The target was a DUF3509 domain-containing protein from Pseudomonas tohonis, and the binder was a 114-residue nanobody.

Target sequence: MHGQPSALDIQMTLQGRLPGCEVSVAFEGDDRFALHILNGATGEAFSVPGLPLAEYGSRRRLAKLGKQIFEDMVLLKAGVPIGRIHRQGTAIASTSDPRVPPGSAPARQG

Starting nanobody: QVQLVESGGGLVQAGGSLRLSCAASGSLSDFILVGWYRQAPGKQRELVAAIDNAGKASYADSVKGRFTLSRDNAKNTVYLQMNSLKPEDTAVYYCNVENDEEYWGQGTQVTVSS

Folding the sequences together gives this model.
Amino acid sequence: MHGQPSALDIQMTLQGRLPGCEVSVAFEGDDRFALHILNGATGEAFSVPGLPLAEYGSRRRLAKLGKQIFEDMVLLKAGVPIGRIHRQGTAIASTSDPRVPPGSAPARQG
Amino acid sequence: QVQLVESGGGLVQAGGSLRLSCAASGSLSDFILVGWYRQAPGKQRELVAAIDNAGKASYADSVKGRFTLSRDNAKNTVYLQMNSLKPEDTAVYYCNVENDEEYWGQGTQVTVSS
Repeated sequence: MHGQPSALDIQMTLQGRLPGCEVSVAFEGDDRFALHILNGATGEAFSVPGLPLAEYGSRRRLAKLGKQIFEDMVLLKAGVPIGRIHRQGTAIASTSDPRVPPGSAPARQG
Repeated sequence: QVQLVESGGGLVQAGGSLRLSCAASGSLSDFILVGWYRQAPGKQRELVAAIDNAGKASYADSVKGRFTLSRDNAKNTVYLQMNSLKPEDTAVYYCNVENDEEYWGQGTQVTVSS
């Protein structure tokens, strides 16, 4: 691992463990990041907010996170409740639908 | 295991182009990540471009539009076409592949003079 991971490092490491998914990274201040995950096969979107950069300073730790997220998504599809990942449904589409006001319906603003 | 041999580095004027090659001893389709990193003196190694296991290439913002990553599966070779080179691109460039383990080439020097 190369010291602090870049957004591209995080994206590509996680995408390698999340088949068929696109991963977007948003940095939150100087010390945290959030993930937005789009499953291309299902159209489902997920978010994982508030991840501390200090805990994911190596490719190995990022790979482990990716494997955990994959397992969470499999369990959610099997009907097992998982609280650490937030299903966003149509989160991207909700901000582009003129009939859906900002902050309505999804658990998250936006 | 997997051996990676980089080539194509050298000295070039700003605005010029280079094409880096990375030949792998194993099949490139067996890796979940194939890409290029670079490291300038005194700086952290940074990911420049990578292809995921779906075959989609992604790039660091600093090189987007100037660098193109491609692969030739028949030759088990990954290419980084670097256009419009800037002095800031001066670094040792490393080929990197990953499955359950990471494999790295020895590095090839790219020097861009102003």

The site was mostly helical, running from target Leu8 to Arg17 and taking in Arg59, Ala63 and Lys67, along with loop residues such as Pro19. All structures and binding outcomes here were computed, not measured. Residues are numbered sequentially along each chain, not by an antibody scheme.

In the starting model, binder Leu33, Leu47 and Ala50 gathered around target Met12, while binder Tyr37, Asn96, Glu98 and Glu102 made polar contacts with target Arg59. Each mutant was compared with its parent, the best design at that point.

The Asp52Ile/Ser58Gln mutant was predicted to be a far worse binder. In the parent, these CDR2 residues hydrogen-bonded to target Gln15 and Gln11, respectively. The mutant could not be placed reliably on the target, so its contacts were unknown, but the bulkier side chains may have crowded the helix.

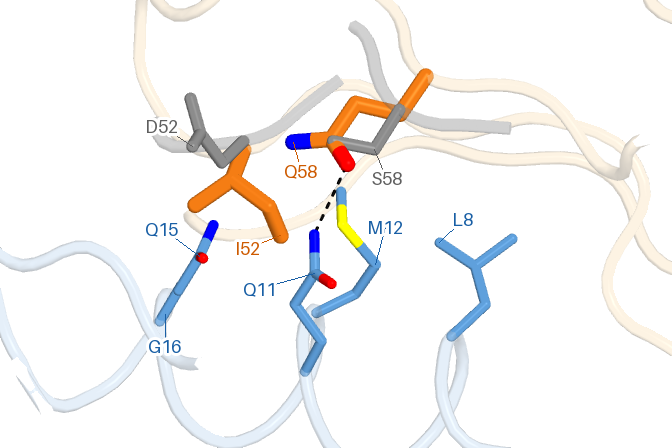
Asp52Ile/Ser58Gln, with old side chains in gray, new ones in orange and target residues, including Gln11, Met12 and Gln15, in blue. Each close-up shows one of several predicted models, with close polar atoms joined by dashes; the text counts only contacts that most of the models share.

Predicted engagement of the target by the Asp52Ser/Tyr59Leu mutant waned sharply. Binder Asp52 had bonded to target Gln15, whereas binder Tyr59 only grazed target Leu8. No dependable pose emerged, and the loss could not be assigned to either substitution.

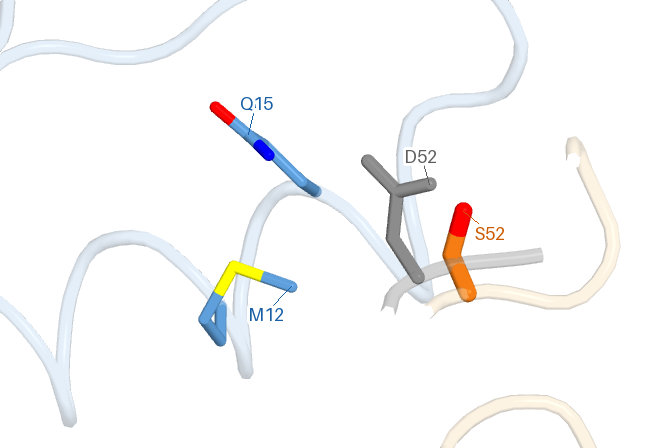
Asp52Ser beside target Met12 and Gln15.

Phe31Val/Lys56Arg amounted to a downgrade in modelled binding. Phe31, in CDR1, had no stable contact with the target, while Lys56, in CDR2, formed a salt bridge with target Glu22. Arginine kept the charge, so its different shape or altered support for CDR1 may have mattered, but the pose was too uncertain to tell.

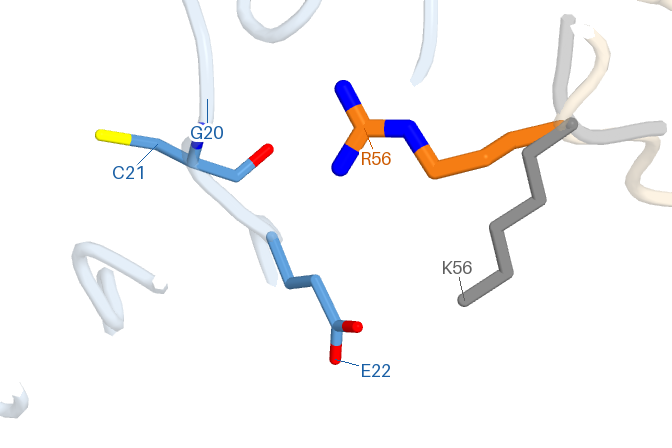
Lys56Arg, laid onto the parent's pose, near target Gly20, Cys21 and Glu22.

With Lys56Arg/Asn99Asp engineered in, the nanobody was predicted to be a far looser partner. This again altered the lysine paired with target Glu22, and it put an acid where CDR3 had brushed target Arg17. That charge might have seemed complementary, but no reliable complex was obtained, and the contacts left the loss unexplained.

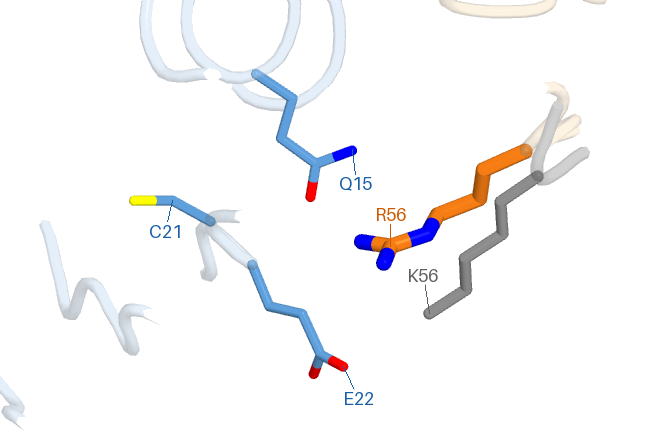
Lys56Arg with target Gln15, Cys21 and Glu22.

The prediction for Glu98Gln/Glu102Tyr was much weaker binding. In the parent's CDR3, Glu98 formed salt bridges with target Arg17 and Arg59, and Glu102 also paired with that Arg59. The mutant had no trustworthy pose, plausibly because it had lost negative charge facing a basic patch.

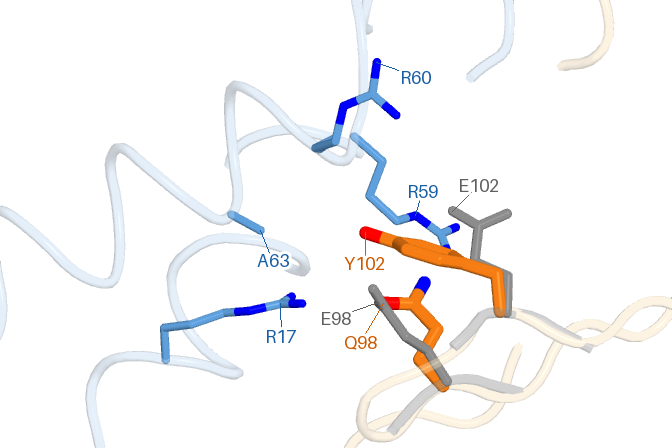
Glu98Gln/Glu102Tyr, laid onto the parent's pose, near target Arg17, Arg59, Arg60 and Ala63.

As a result of Ile32Tyr, predicted affinity increased greatly, and this mutant became the parent. The CDR1 tyrosine lay against target Gly16 and Arg17, as isoleucine had, but the surroundings changed. Binder Asn53 gained a hydrogen bond to the Gly16 backbone, and binder Asp100 gained salt bridges to target Arg17 and Lys67, although Glu98 lost its bridge to target Arg59. Glycine leaves a helix surface exposed, and a flat ring may have covered it better, helping to seat the neighbouring loops.

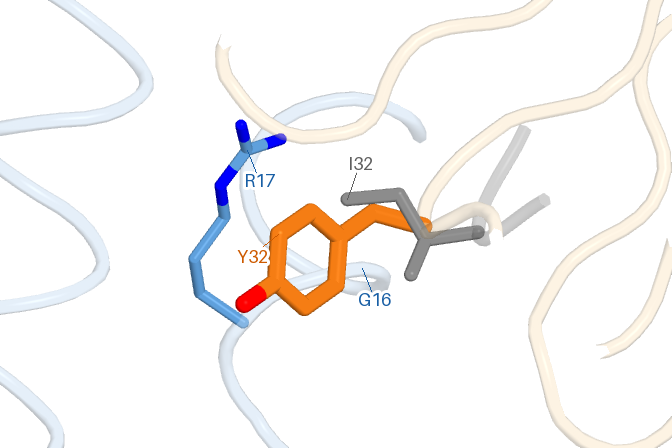
Ile32Tyr against target Gly16 and Arg17.

Tyr32Trp was computed to give a far worse binder. The tyrosine's packing on target Gly16 and Arg17 gave way to an uncertain pose. Aromatic character alone seemed insufficient, perhaps because the indole was too broad or lacked the hydroxyl.

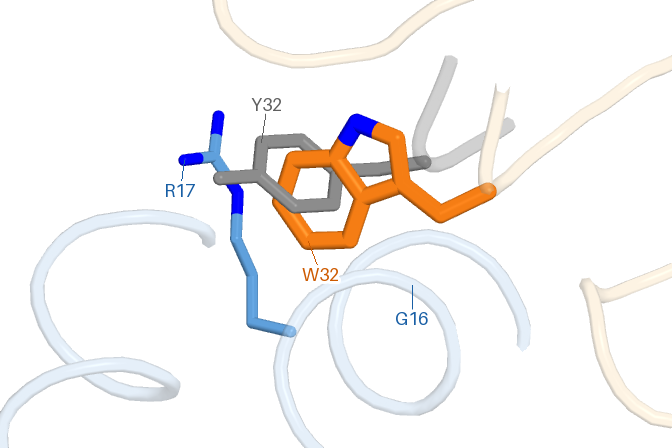
Tyr32Trp against target Gly16 and Arg17.

Modelled engagement by the Glu98Gln mutant fell steeply. Glu98 had paired with target Arg17 and rested against target Arg59, and the mutant could not be positioned with confidence. Since glutamine is nearly the same size as glutamate, the missing charge was the likely cause.

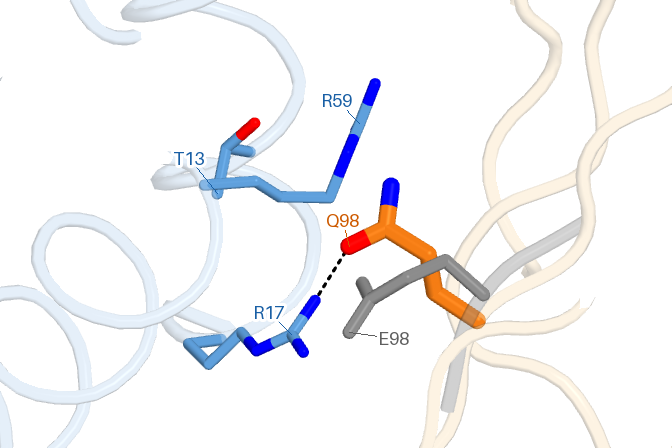
Glu98Gln among target Thr13, Arg17 and Arg59.

Ser58Thr was a major downgrade to predicted binding. Serine had hydrogen-bonded to target Gln11, and although threonine kept a hydroxyl, no reliable pose remained. Its extra methyl group may have been hard to accommodate so near the helix.

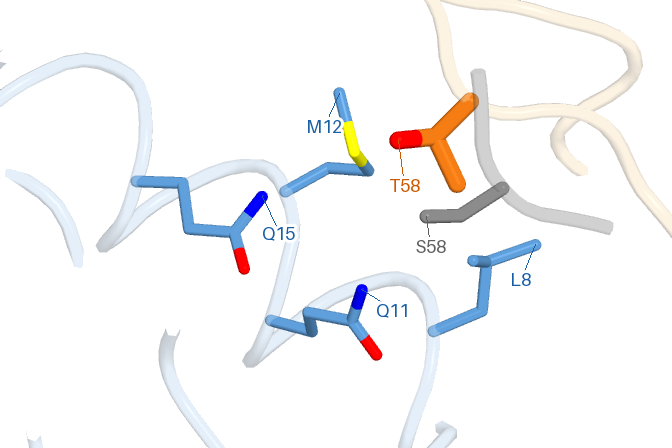
Ser58Thr facing target Leu8, Gln11, Met12 and Gln15.

Once Glu102Gln was introduced, the target was expected to find the nanobody a looser partner. Glutamine still lay against target Arg59 but could not form the salt bridge. Binder Asn96 lost its hydrogen bond to that arginine, and Asp100 its bridge to target Arg17. New contacts from binder Glu98 to target Arg59 and from binder Leu33 to target Gly16 apparently did not compensate.

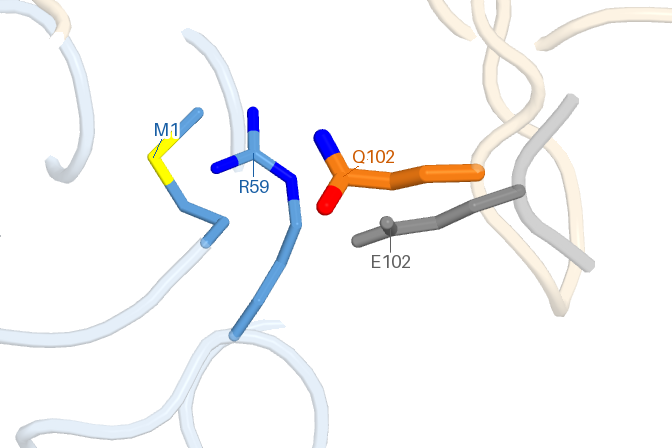
Glu102Gln with target Met1 and Arg59.

The models suggested that Tyr59Trp greatly weakened binding. The binder's tyrosine had made only glancing contact with target Leu8, and the mutant's placement was unresolved. So slight a contact did not explain the result.

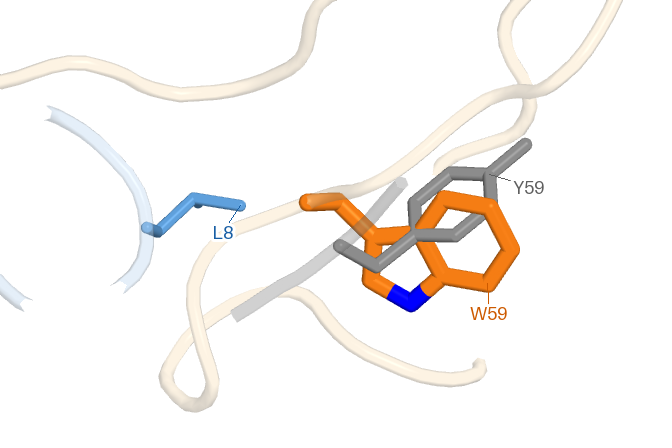
Binder Tyr59Trp near target Leu8.

With Asp52Ala/Ser58Gly, computed affinity increased, and both substitutions were carried forward. Ala52 packed against target Gln15 in place of the aspartate's hydrogen bond and its contact with target Met12. Gly58 gave up the bond to target Gln11 and only skimmed target Leu8 and Met12. Smaller residues may have let CDR2 settle against the helix without the cost of burying polar groups, though neither substitution was tested alone.

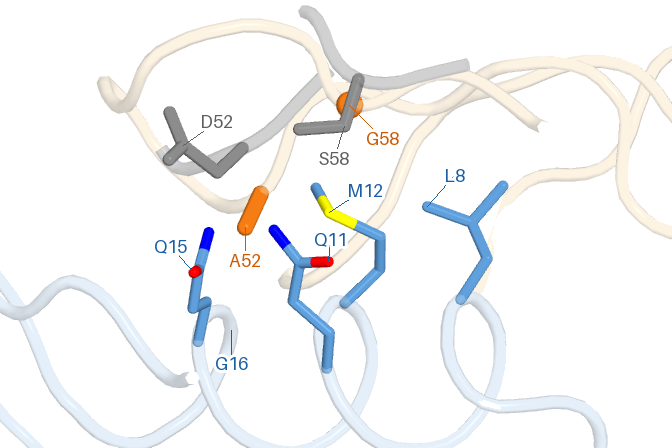
Asp52Ala/Ser58Gly opposite target Leu8, Gln11, Met12 and Gln15.

Ala54Asp was predicted to be a roughly neutral change and was not kept. Alanine had no persistent target contact, whereas aspartate touched target Pro19 and hydrogen-bonded to the backbone of target Gly20. These gains at the rim may have been offset by the cost of stripping water from a carboxylate.

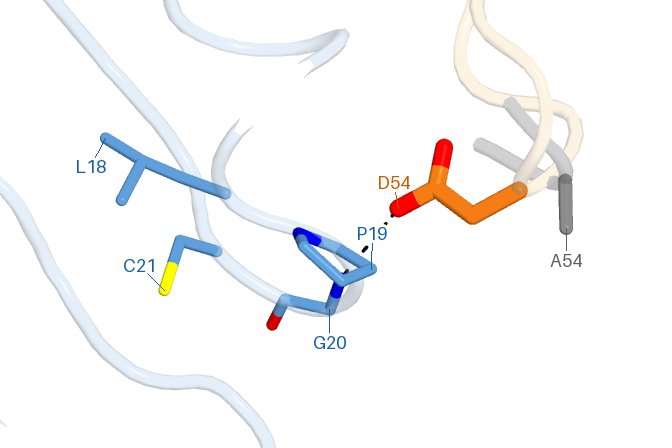
Ala54Asp beside target Leu18, Pro19, Gly20 and Cys21.

Predicted engagement by the Glu98Asp mutant persisted essentially unchanged, so the parent stayed. The shorter acid kept the salt bridge to target Arg17 and the packing on target Arg59, and added a bridge to the latter. Set beside Glu98Gln, this suggested that charge mattered more than length.

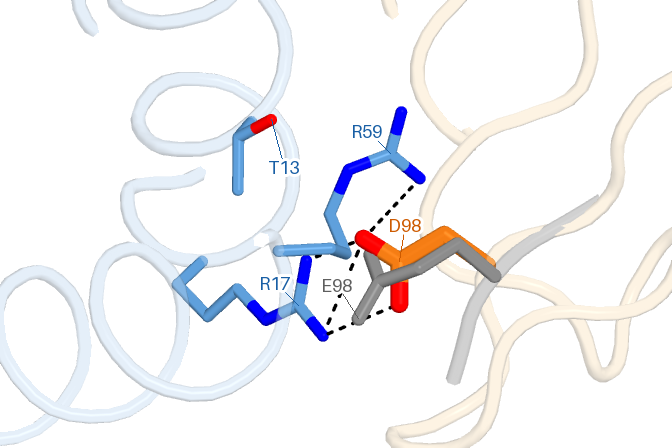
Glu98Asp with target Thr13, Arg17 and Arg59, the parent laid onto the mutant's pose.

Tyr32Thr/Tyr59Arg represented a severe downgrade in computed binding. Thr32 reached target Gly16 but no longer Arg17, while the binder's new arginine merely grazed target Leu8, as before. Asp100 lost its bridge to target Arg17, although the binder's Asn99 backbone bonded to that residue and Glu98 paired with target Arg59. Losing the ring at position 32 was a plausible cause, but the other substitution could not be excluded.

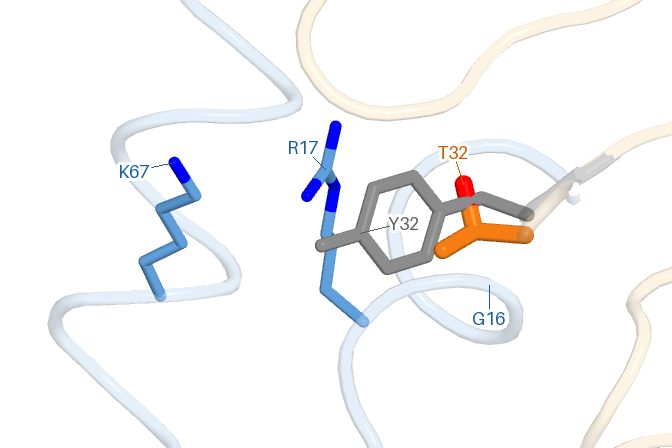
Tyr32Thr with target Gly16, Arg17 and Lys67.

Carrying Tyr32Trp/Tyr59Met, the nanobody was modelled as a much looser partner. Trp32 still covered target Gly16 and Arg17, and binder Met59 stayed marginal to target Leu8. Binder Asn53 gained a bond to the target Gln15 backbone and Glu98 a bridge to target Arg59, but Asp100 again parted from target Arg17. Tryptophan may have disturbed that pairing, though its effect was not isolated here.

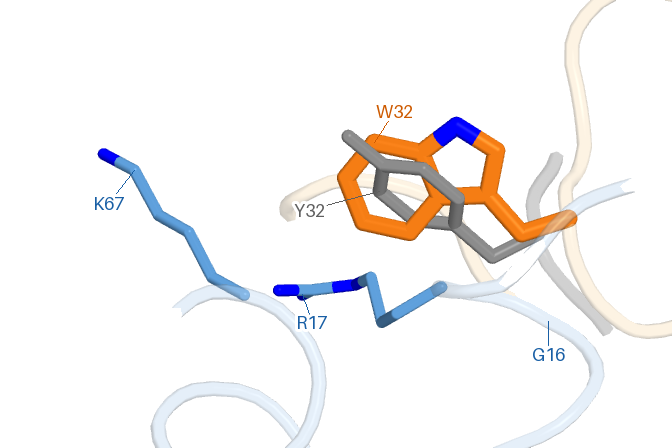
Tyr32Trp with target Gly16, Arg17 and Lys67.

The prediction for Leu33Val/Ile51Phe was stronger binding, and this mutant became the parent. Val33, in CDR1, kept the packing on target Met12, while Phe51, in CDR2, lost even the isoleucine's faint contact with it. Nearby, binder Ala52 gained packing on that methionine, and Asn53 a hydrogen bond to the target Gln15 backbone. The benefit therefore looked indirect, perhaps a reseating of CDR2, and could not be credited to either substitution alone.

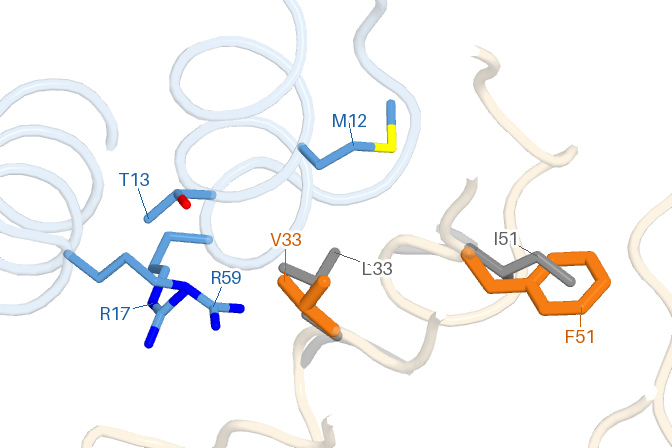
Leu33Val/Ile51Phe with target Met12, Thr13, Arg17 and Arg59.

Following Gly58Phe/Glu98Leu, predicted affinity decreased sharply. Phe58 lay across target Gln11, Met12 and Gln15, where glycine had made little contact, but Leu98 lost the salt bridge to target Arg17 and scarcely reached target Thr13 and Arg59. Binder Leu47, Ala52 and Asp100 also lost their respective contacts with target Asp9, Met12 and Lys67. The ring may have wedged the surfaces apart, although the lost charge alone might have sufficed.

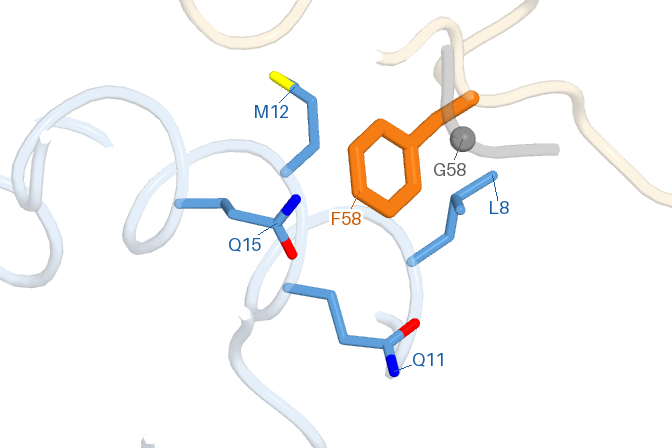
Gly58Phe facing target Leu8, Gln11, Met12 and Gln15.

The Glu102Gly mutant was expected to be a worse binder. Glycine retained neither the packing nor the salt bridge with target Arg59. Binder Asp100 also lost its bridges to target Arg17 and Lys67, while the Asn99 backbone gained a bond to that Arg17. As with Glu102Gln, removing this acid seemed to unsettle other parts of CDR3.

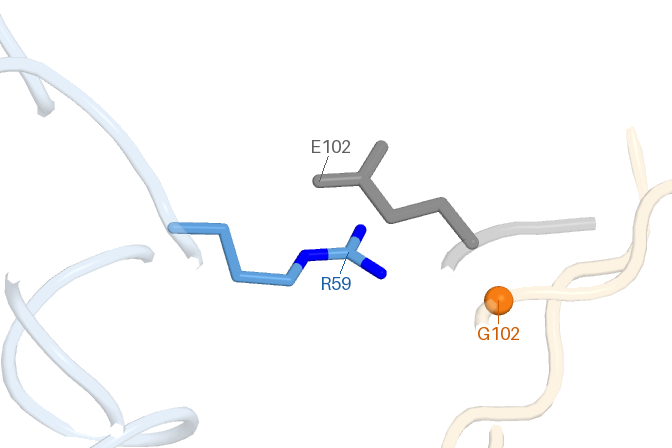
Glu102Gly beside target Arg59.

The best design overall was Ile32Tyr/Leu33Val/Ile51Phe/Asp52Ala/Ser58Gly. It was predicted to bind far better than the starting nanobody, and its interface was modelled with confidence.

Final sequence: QVQLVESGGGLVQAGGSLRLSCAASGSLSDFYVVGWYRQAPGKQRELVAAFANAGKAGYADSVKGRFTLSRDNAKNTVYLQMNSLKPEDTAVYYCNVENDEEYWGQGTQVTVSS

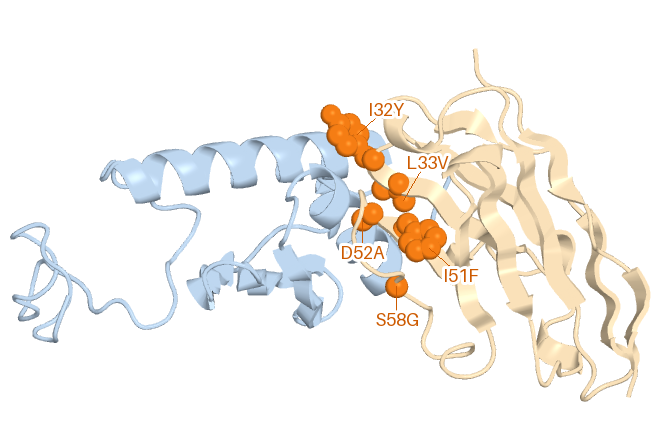
The final complex, with the target in pale blue, the binder in pale orange and side chains that differ from the start as orange spheres.

The predictions favored a binder that met the target's basic patch of Arg17, Arg59 and Lys67 with an acidic CDR3. That meant glutamate or aspartate at 98, aspartate at 100 and glutamate at 102, supported by hydrogen bonds from binder Tyr37 and Asn96. Over target Gly16 and Arg17, they preferred tyrosine at 32, with binder Asn53 bonding to the nearby target backbone. Around target Met12, they favored compact hydrophobic packing from binder Val33, Leu47, Ala50 and Ala52, together with glycine at 58 and phenylalanine at 51. The residues at 33, 51, 52 and 58 were adopted in pairs, and the roles of unmutated positions rested on modelled contacts alone.

The predictions disfavored removing the charge at binder 98 or 102, replacing Tyr32, and enlarging 52 or 58. Every mutant that replaced binder Tyr59 or Lys56 also fared worse, although only Tyr59Trp was tested singly. Added contacts were not enough in themselves, and the computed preference appeared to be for a close, uncrowded fit along the helix with the acidic contacts preserved.